The target is a phage protein of the NinX family, from Paraburkholderia.

Target sequence: MYVDELKGAWLDYWVGRAEGDSNLKMPLESAPDRKYSSDAALAKPIIDRQRIYIGSICDAELGNQSIACIGETDGRHLPLSADCFCLGDTDLEAAMRCYVYRTYGPDVA

Starting nanobody, numbered sequentially along the chain: QVQLVESGGGLVQAGGSLRLSCAASGFTFPPFIMAWYRQAPGKEREWVAAIRTNSGYTKYADSVKGRFTISRDNAKNTVYLQMNSLKPEDTAVYYCYVLSLGSYWGQGTQVTVSA

Backbone model:
């Protein structure tokens, strides 16, 4: 399963795994308790801790998208070298995909 | 200056193959997505294939799945489109597209597939 395609319950599940959430189950029958990709109060501590940059870009296929990147910055500019980046329909979706990407790489089982 | 230079277009008979190339240069930030679009006479430009530069994840339009392959040379900022089993309906001008901190388009390369 490509991280760039994760959304909703599956994205929340993999974020929960990265966070070490207890009693986490695959969202085959029920959604995860913590909705990281739609709850700013859950996502913000991760974004701050991981130093995830979030911006906006216009994609010719998808229209306006959020982009999230992890990499070194001087605090005023986009990262000069982004080791990972992800797009999303929302800031939280992009950021949480980026966190999962950094933690597990581009593909999750 | 950002530059996109397409090559590899031409005339080919149905069932044949072509490989398109697009060399990208002049970017301040690395491209995030590289893609191919095409435009047939009298039609709107349509997306064909895309590749994400960090993961190598690829997507294809349904009309080309299984026949076309997009790939990238990491060192050269060059994207390729291998087009196999070409059909007359694949006749179009093919455009390279790059998403970075902006959208950039090539000038296009003609592909003509004869019956």
């Amino acid at each position: 399963m490509y991280v760039d395609e994760l959304k909703g319950a599956w994205l929340d599940y993999w974020v929960g795994r990265a966070e070490g959430d207890s009693n986490l189950k695959m969202p085959l029958e029920s959604a995860p308790d913590r909705k990281y990709s739609s709850d700013a109060a859950l996502a913000k501590p991760i974004i701050d801790r991981q130093r995830i940059y979030i911006g906006s870009i216009c994609d010719a296929e998808l229209g306006n998208q959020s982009i999230a990147c992890i990499g070194e910055t001087d605090g005023r500019h986009l990262p000069l070298s982004a080791d990972c980046f992800c797009l999303g329909d929302t800031d939280l979706e992009a950021a949480m995909r980026c966190y999962v990407y950094r933690t597990y790489g581009p593909d999750v089982a | 200056q950002v530059q996109l230079v397409e090559s590899g277009g031409g005339l080919v008979q149905a069932g044949g193959s072509l490989r398109l190339s697009c060399a990208a240069s002049g970017f301040t930030f690395p491209p995030f997505i590289m893609a191919w679009y095409r435009q047939a006479p009298g039609k709107e430009r349509e997306w064909v294939a895309a590749i994400r530069t960090n993961s190598g994840y690829t997507k294809y339009a349904d009309s080309v799945k299984g026949r076309f392959t997009i790939s990238r040379d990491n060192a050269k900022n060059t994207v390729y489109l291998q087009m196999n089993s070409l059909k007359p309906e694949d006749t179009a001008v093919y455009y390279c597209y790059v998403l970075s901190l902006g959208s950039y388009w090539g000038q296009g390369t003609q592909v003509t597939v004869s019956a």

All structures and binding outcomes here are computed predictions, not measurements.

## Variant 1

The binder's asparagine 54 goes to glutamine and tyrosine 57 to glycine, both in CDR2. Asn54 hydrogen-bonds to target Phe85 and Tyr101, while Tyr57 touches target Tyr2 and hydrogen-bonds to Glu5. Is this a stronger or a weaker candidate?

Prediction: Weaker, it seems. No reliable binding arrangement emerges. Losing the tyrosine's ring and hydroxyl may matter, but the replacements cannot be judged separately. The starting sequence remains the working design.

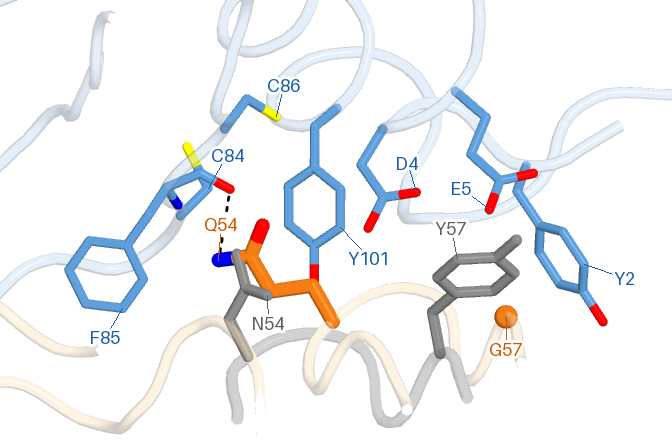
Asparagine 54 to glutamine and tyrosine 57 to glycine near target Glu5, Phe85 and Tyr101, with old side chains gray, new ones orange and target residues blue. These views use one predicted model apiece and draw its polar contacts as dashes; the text counts only contacts that most of the models share.

## Variant 2

Asparagine 54 goes to glutamine, now with leucine 101 to phenylalanine in CDR3. Asn54 meets target Phe85 and Tyr101, and Leu101 rests on target Leu78. Gain, loss or wash?

Prediction: A large gain. Gln54 keeps the bond to the target's Phe85 backbone and adds Cys84. Phe101 reaches target Tyr53, Ile57, Ile67, Leu78 and Pro79. The ring probably fills this hydrophobic patch better, though either replacement could contribute. This becomes the working design.

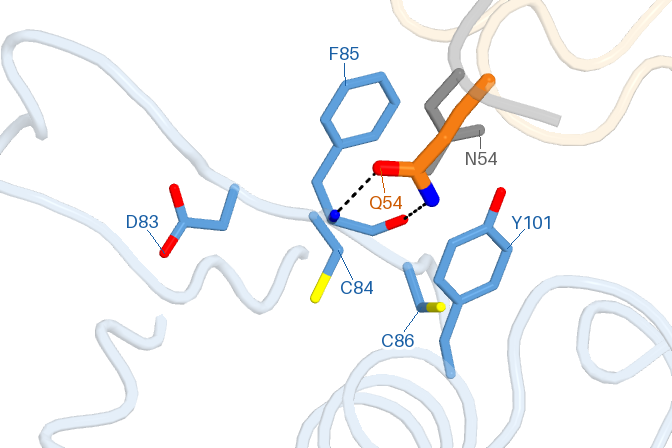
Asparagine 54 to glutamine near target Cys84, Phe85 and Tyr101.

## Variant 3

Arginine 52 goes to lysine and leucine 99 to phenylalanine. Arg52, in CDR2, forms salt bridges with target Asp4 and Glu5, and Leu99, in CDR3, lies against target Ile57 and Asp59. What is the binding consequence?

Prediction: Decline, and a steep one. The model finds no convincing complex. Lysine keeps the charge but offers fewer hydrogen bonds, and phenylalanine may be too bulky.

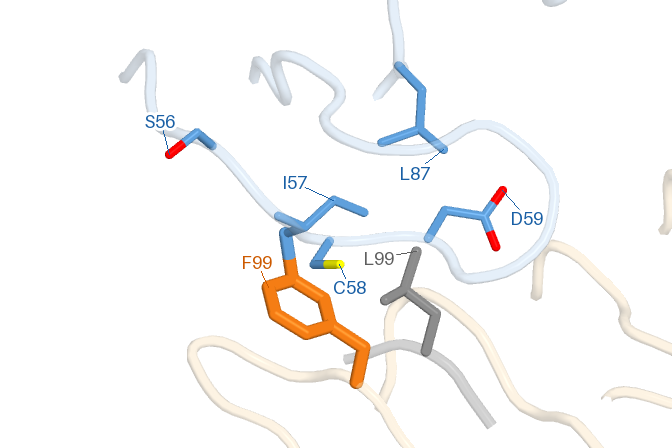
Leucine 99 to phenylalanine near target Ile57 and Asp59.

## Variant 4

Tyrosine 97 goes to phenylalanine in CDR3. Tyr97 hydrogen-bonds to target Asp59 and the Ala60 backbone. Would this hurt binding?

Prediction: Yes, it should hurt badly. No dependable pose remains. Only the hydroxyl is removed, suggesting that its hydrogen bonds anchor the binder.

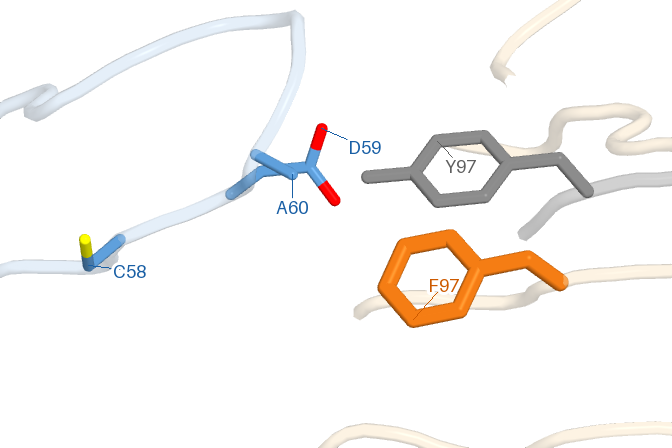
Tyrosine 97 to phenylalanine near target Asp59 and Ala60.

## Variant 5

The replacements are phenylalanine 29 to asparagine, phenylalanine 32 to proline, serine 55 to isoleucine and tyrosine 57 to glutamate. The CDR1 phenylalanines cover a target surface including Ile57, Ile67, Pro79 and Phe85. Ser55 hydrogen-bonds to target Asp4, and Tyr57 touches target Tyr2 and Glu5. Stronger or weaker?

Prediction: Much weaker, apparently. The binder cannot be placed with confidence. Stripping away aromatic rings and adding negative charge near target acids are both plausible causes.

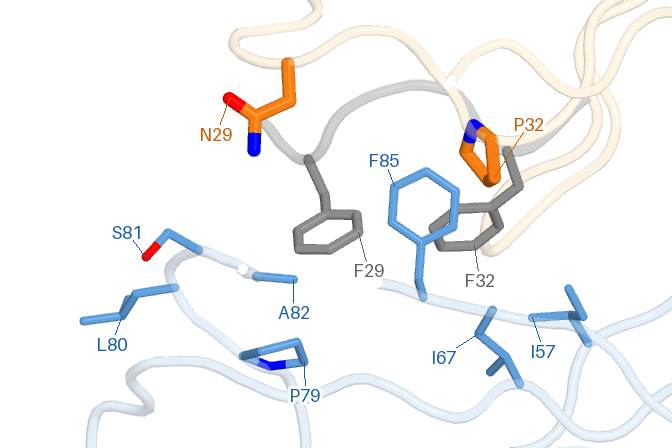
Phenylalanine 29 to asparagine and phenylalanine 32 to proline, overlaid on the earlier pose near target Ile67, Pro79 and Phe85.

## Variant 6

This variant takes isoleucine 33 to proline, tyrosine 57 to glycine, phenylalanine 101 to leucine and glycine 102 to aspartate. Ile33 touches target Leu87, Tyr57 meets target Tyr2 and Glu5, and Phe101 occupies the hydrophobic patch. Gly102 has no lasting contact. Is that a gain, a loss or a wash?

Prediction: A heavy loss. No trustworthy pose appears. Reduced packing is a likely reason, though no single replacement can be blamed.

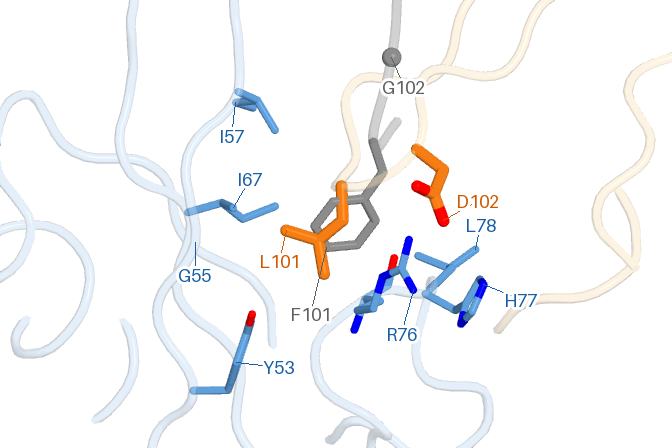
Phenylalanine 101 to leucine and glycine 102 to aspartate near target Tyr53, Ile67 and Leu78.

## Variant 7

Proline 31, which only grazes target Phe85, goes to isoleucine in CDR1. Which word describes the effect on binding?

Prediction: Improvement. Ile31 is just as peripheral, so its contacts do not explain the result. The binder's Phe29 shifts onto target Leu78 and Leu80, and its Pro30 gains Leu80, so removing a rigid proline may let the loop resettle. This becomes the working design.

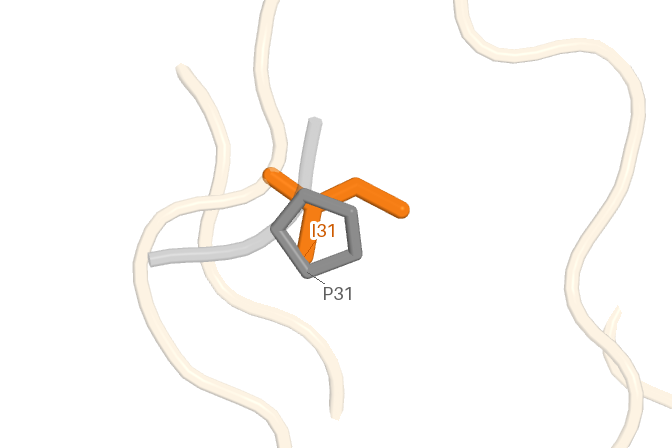
Proline 31 to isoleucine, with no target residue near enough to draw.

## Variant 8

Phenylalanine 29 goes to glycine and isoleucine 33 to tyrosine. Phe29 rests on target Leu78 and Leu80, while Ile33 brushes target Asp59, Leu62 and Leu87. Would the binder hold on less well?

Prediction: Yes, far less well. Gly29 makes no steady contact, and Tyr33 hydrogen-bonds to target Asp59. The framework's Tyr37 and Trp47 lose target Glu61, and Tyr57 loses its bond to target Glu5. In this setting, the pair seems to unseat the wider interface.

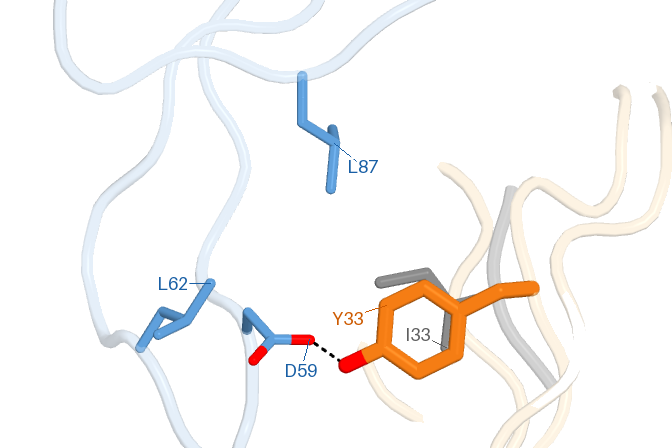
Isoleucine 33 to tyrosine near target Asp59, Leu62 and Leu87.

## Variant 9

Serine 55 goes to glycine and serine 100 to alanine. Ser55 hydrogen-bonds to target Asp4, and Ser100 skims target Ile57. Does this make a stronger or a weaker candidate?

Prediction: Weaker, it seems. Gly55 has no steady partner, and Ala100 remains marginal. The binder's Phe29 loses target Leu80, and its Phe32 loses target Ile57. These losses and the missing hydrogen bond may together account for the drop.

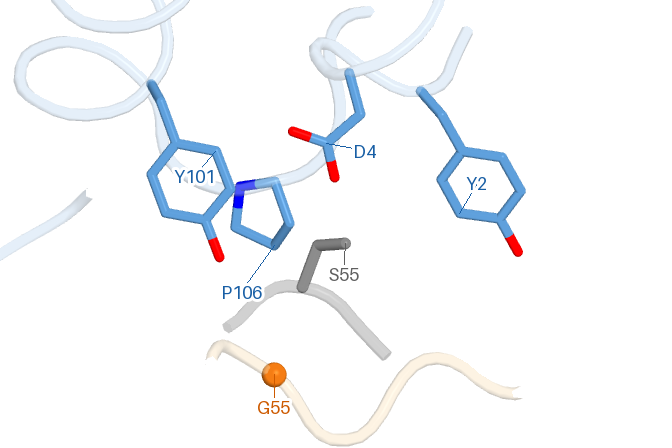
Serine 55 to glycine near target Tyr2, Asp4 and Tyr101.

## Variant 10

Here phenylalanine 29 goes to glycine, isoleucine 33 to tyrosine, serine 55 to glycine and glycine 102 to aspartate. Phe29 contacts target Leu78 and Leu80, Ile33 brushes target Leu87, Ser55 bonds to target Asp4, and Gly102 has no steady partner. Gain, loss or wash?

Prediction: Gain. Tyr33 now lies on target Leu87, the new glycines make only glancing contact, and Asp102 has no steady partner either. The binder's Arg52 gains packing against target Asp4 and Phe85, plus a bond to the Phe85 backbone. That better seating may explain why replacements from losing variants succeed here, though none is isolated. This becomes the working design.

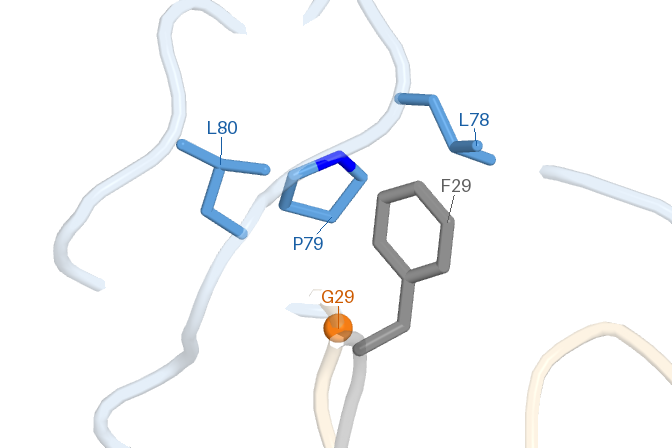
Phenylalanine 29 to glycine near target Leu78, Pro79 and Leu80.

## Variant 11

Glutamine 54 goes to glutamate. Gln54 hydrogen-bonds to the target's Ala82 backbone and leans on Phe85. What happens to binding?

Prediction: Decline. Glu54 keeps Phe85 and bonds to target Tyr101 instead of Ala82. Glutamate cannot donate a hydrogen bond as the amide can, and its charge may sit poorly near target Asp83.

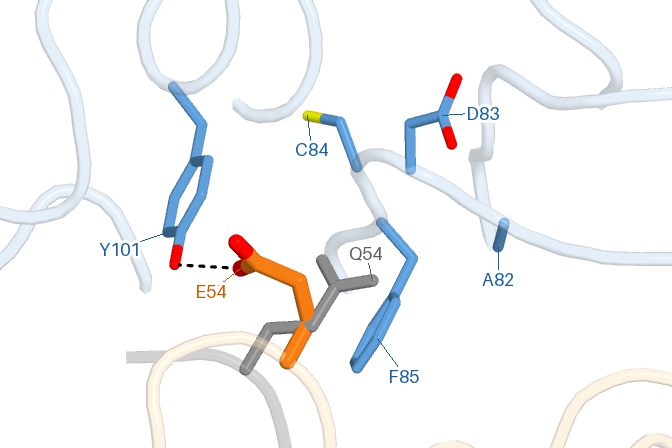
Glutamine 54 to glutamate near target Ala82, Asp83, Phe85 and Tyr101.

## Variant 12

Threonine 53, in light contact with target Phe85, goes to glutamate in CDR2. Would this hurt?

Prediction: Yes, severely. Glu53 finds no steady partner, while the binder's Gln54 loses its bond to target Ala82 and Arg52 loses packing against target Asp4. The longer, charged side chain may disturb the loop that positions these neighbors.

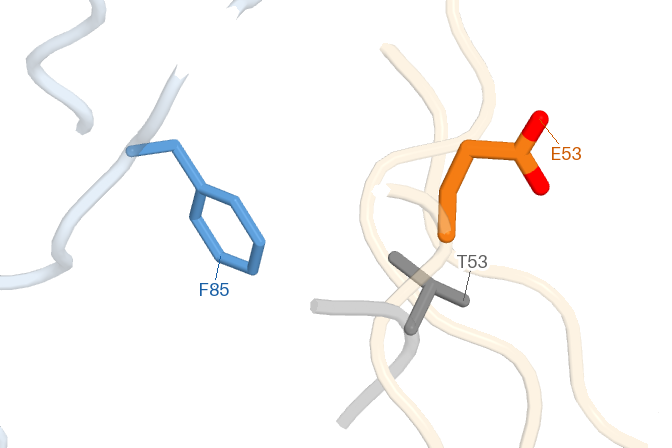
Threonine 53 to glutamate near target Phe85.

## Variant 13

The replacements are proline 30 to isoleucine, glycine 55 to proline, leucine 99 to isoleucine and serine 103 to glutamate. Pro30 touches target Leu80 and Ser81, Gly55 grazes target Tyr101, Leu99 meets target Ile57 and Asp59, and Ser103 bonds to the target's Cys58 backbone. Stronger or weaker?

Prediction: Far weaker, it appears. No credible complex forms. Moving prolines could reshape the loops, and Glu103 brings charge toward target Asp59, but the cause is unresolved.

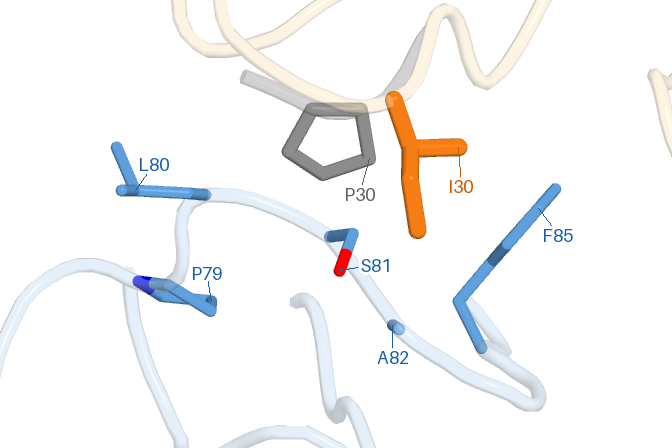
Proline 30 to isoleucine, overlaid on the earlier pose near target Leu80 and Ser81.

## Variant 14

This variant takes glycine 29 to tyrosine, arginine 52 to threonine, threonine 53 to valine and tyrosine 97 to phenylalanine. Gly29 skims target Pro79 and Leu80, and Thr53 skims target Phe85. Arg52 bonds to target Asp4, Phe85 and Tyr101, and Tyr97 to target Ala60. A gain, a loss or a wash?

Prediction: A large loss. The pose is unreliable. Removing the Tyr97 hydroxyl was damaging by itself earlier, and losing the salt bridge probably compounds that.

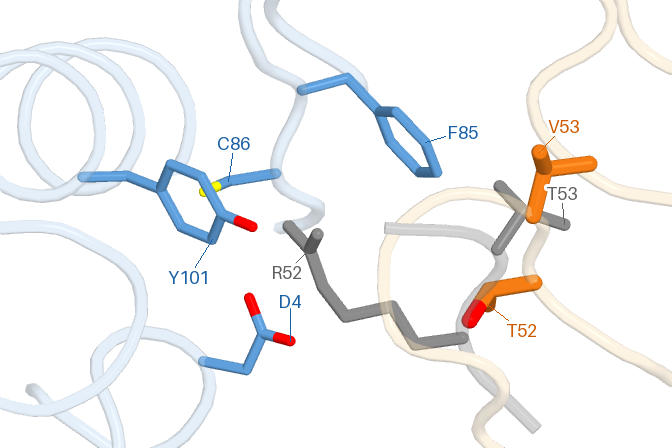
Arginine 52 to threonine and threonine 53 to valine near target Asp4, Phe85 and Tyr101.

## Variant 15

Leucine 99 goes to lysine and phenylalanine 101 to tyrosine. Leu99 contacts target Ile57 and Asp59, and Phe101 contacts target Tyr53, Ile67, Leu78 and Pro79. What verdict sums up the effect?

Prediction: Decline, by a wide margin. The model settles on no firm arrangement. Both replacements bring polar groups to largely hydrophobic surfaces, a likely cost even with target Asp59 near the lysine.

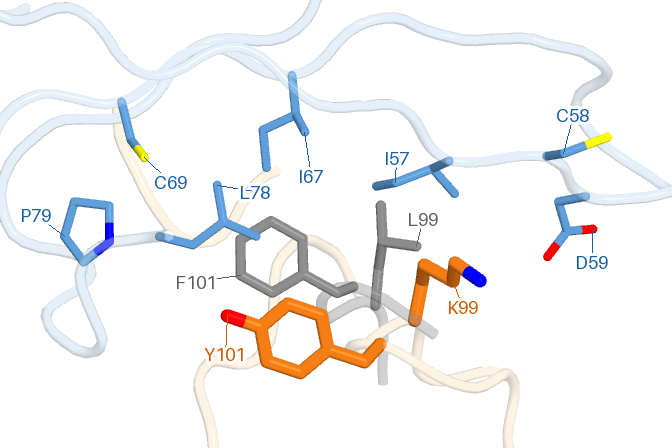
Leucine 99 to lysine and phenylalanine 101 to tyrosine near target Ile57, Asp59, Ile67 and Leu78.

## Variant 16

Tyrosine 57 goes to glutamate. Tyr57 rests on target Tyr2 and hydrogen-bonds to Glu5. Would binding suffer?

Prediction: Yes, it is expected to. Glu57 instead bonds to target Tyr101 and touches Pro106. These contacts apparently cannot replace the ring's, and target Asp4 and Glu5 may repel the new charge.

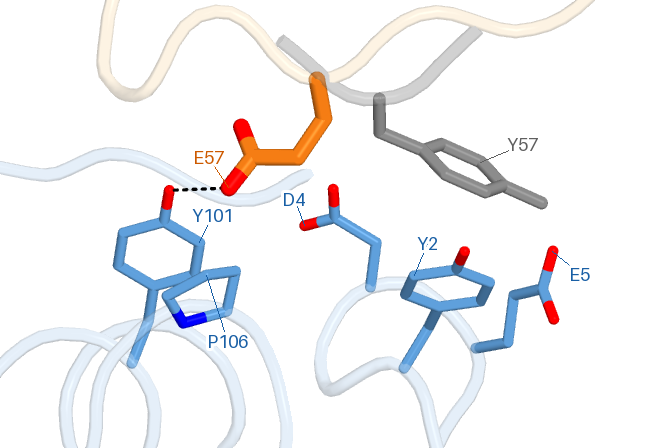
Tyrosine 57 to glutamate near target Tyr2, Glu5, Tyr101 and Pro106.

## Variant 17

Phenylalanine 32 goes to isoleucine and tyrosine 97 to tryptophan. Phe32 sits against target Ile67, Cys69 and Phe85, and Tyr97 bonds to the target's Ala60 backbone. Is the candidate stronger or weaker?

Prediction: Much weaker, it seems. Ile32 keeps target Ile67 but trades Cys69 and Phe85 for Leu87. Trp97 moves to target Leu62, giving up the Ala60 bond. That again points to the hydroxyl, though the smaller Ile32 may share the blame.

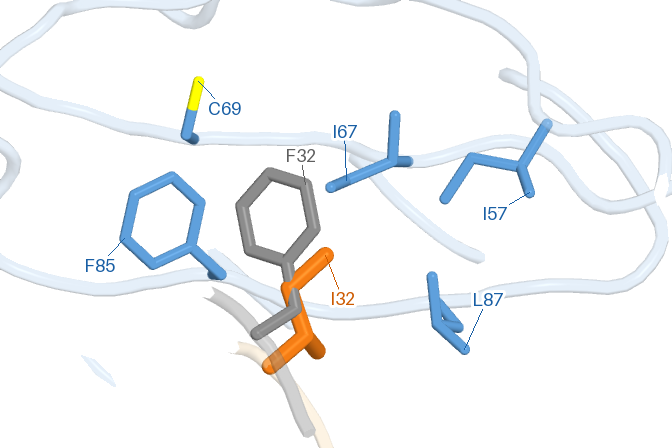
Phenylalanine 32 to isoleucine near target Ile67, Cys69, Phe85 and Leu87.

## Variant 18

Arginine 52 goes to tyrosine. Arg52 forms a salt bridge with target Asp4 and hydrogen bonds with target Tyr101 and the Phe85 backbone. Gain, loss or wash?

Prediction: A major loss. Tyr52 lies against target Asp4 and Leu87 but makes none of those bonds. A neutral ring seems a poor substitute for arginine's charged, hydrogen-bonding tip.

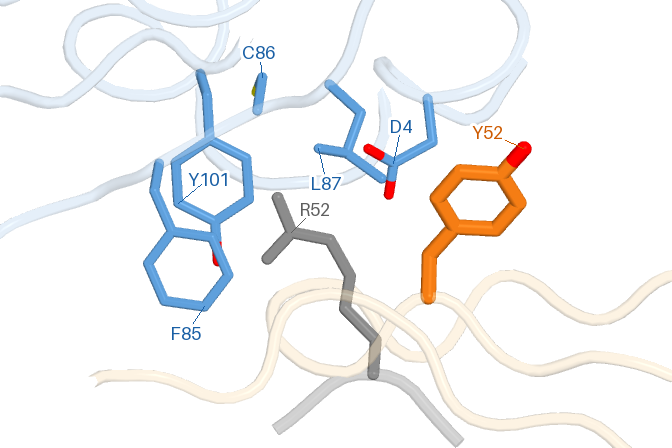
Arginine 52 to tyrosine near target Asp4, Phe85, Leu87 and Tyr101.

## Variant 19

Leucine 99, which touches target Ile57 and Asp59, goes to phenylalanine, this time alone. What follows for binding?

Prediction: Decline, a sharp one. Phe99 keeps only target Ile57, and the binder's Arg52 loses its bond to target Tyr101. The ring probably fits poorly and shifts the binder. With the isoleucine and lysine variants also faring badly, leucine's shape appears to suit this spot.

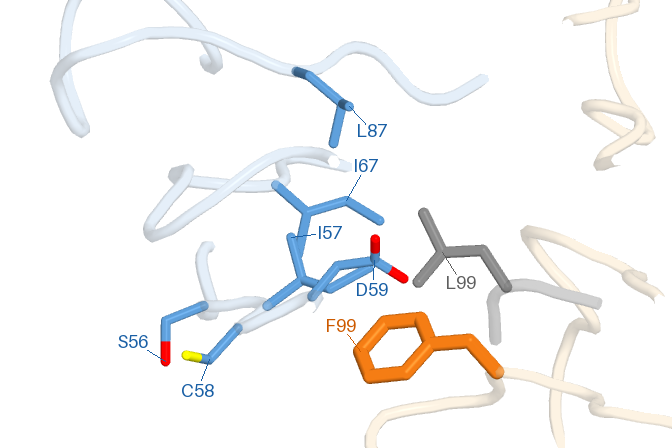
Leucine 99 to phenylalanine near target Ile57, Cys58 and Asp59.

## The resulting design

The best design overall is variant 10, which also carries the replacements from variants 2 and 7. It is predicted to bind far better than the starting nanobody, with a confidently modelled interface.

Final sequence: QVQLVESGGGLVQAGGSLRLSCAASGFTGPIFYMAWYRQAPGKEREWVAAIRTQGGYTKYADSVKGRFTISRDNAKNTVYLQMNSLKPEDTAVYYCYVLSFDSYWGQGTQVTVSA

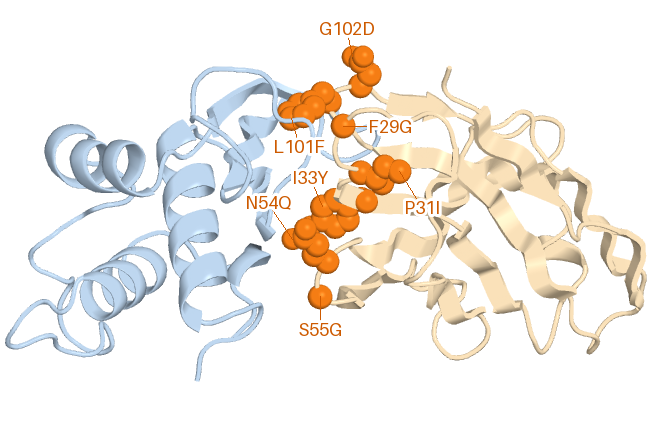
The final complex, with the target pale blue, the binder pale orange and side chains that differ from the start as orange spheres.

## What this target wants

The predictions favor hydrophobic side chains of the right shape: binder Phe101 on target Tyr53, Ile67, Leu78 and Pro79, binder Phe32 on target Ile67, Cys69 and Phe85, and binder Leu99 against target Ile57. The support for Phe101 and Phe32 comes from combined replacements, so it is less direct.

They also favor specific polar partners. The binder's Arg52 pairs with target Asp4, its Tyr57 with target Tyr2 and Glu5, its neutral Gln54 with the target's Ala82 backbone, and its Tyr97 hydroxyl with the target's Ala60 backbone. Binder positions 29, 33 and 55 seem to depend on their surroundings and are best judged together.

The predictions argue against glutamate at binder positions 53, 54 or 57, phenylalanine at 99, and any loss of the Arg52 charge or the Tyr97 hydroxyl.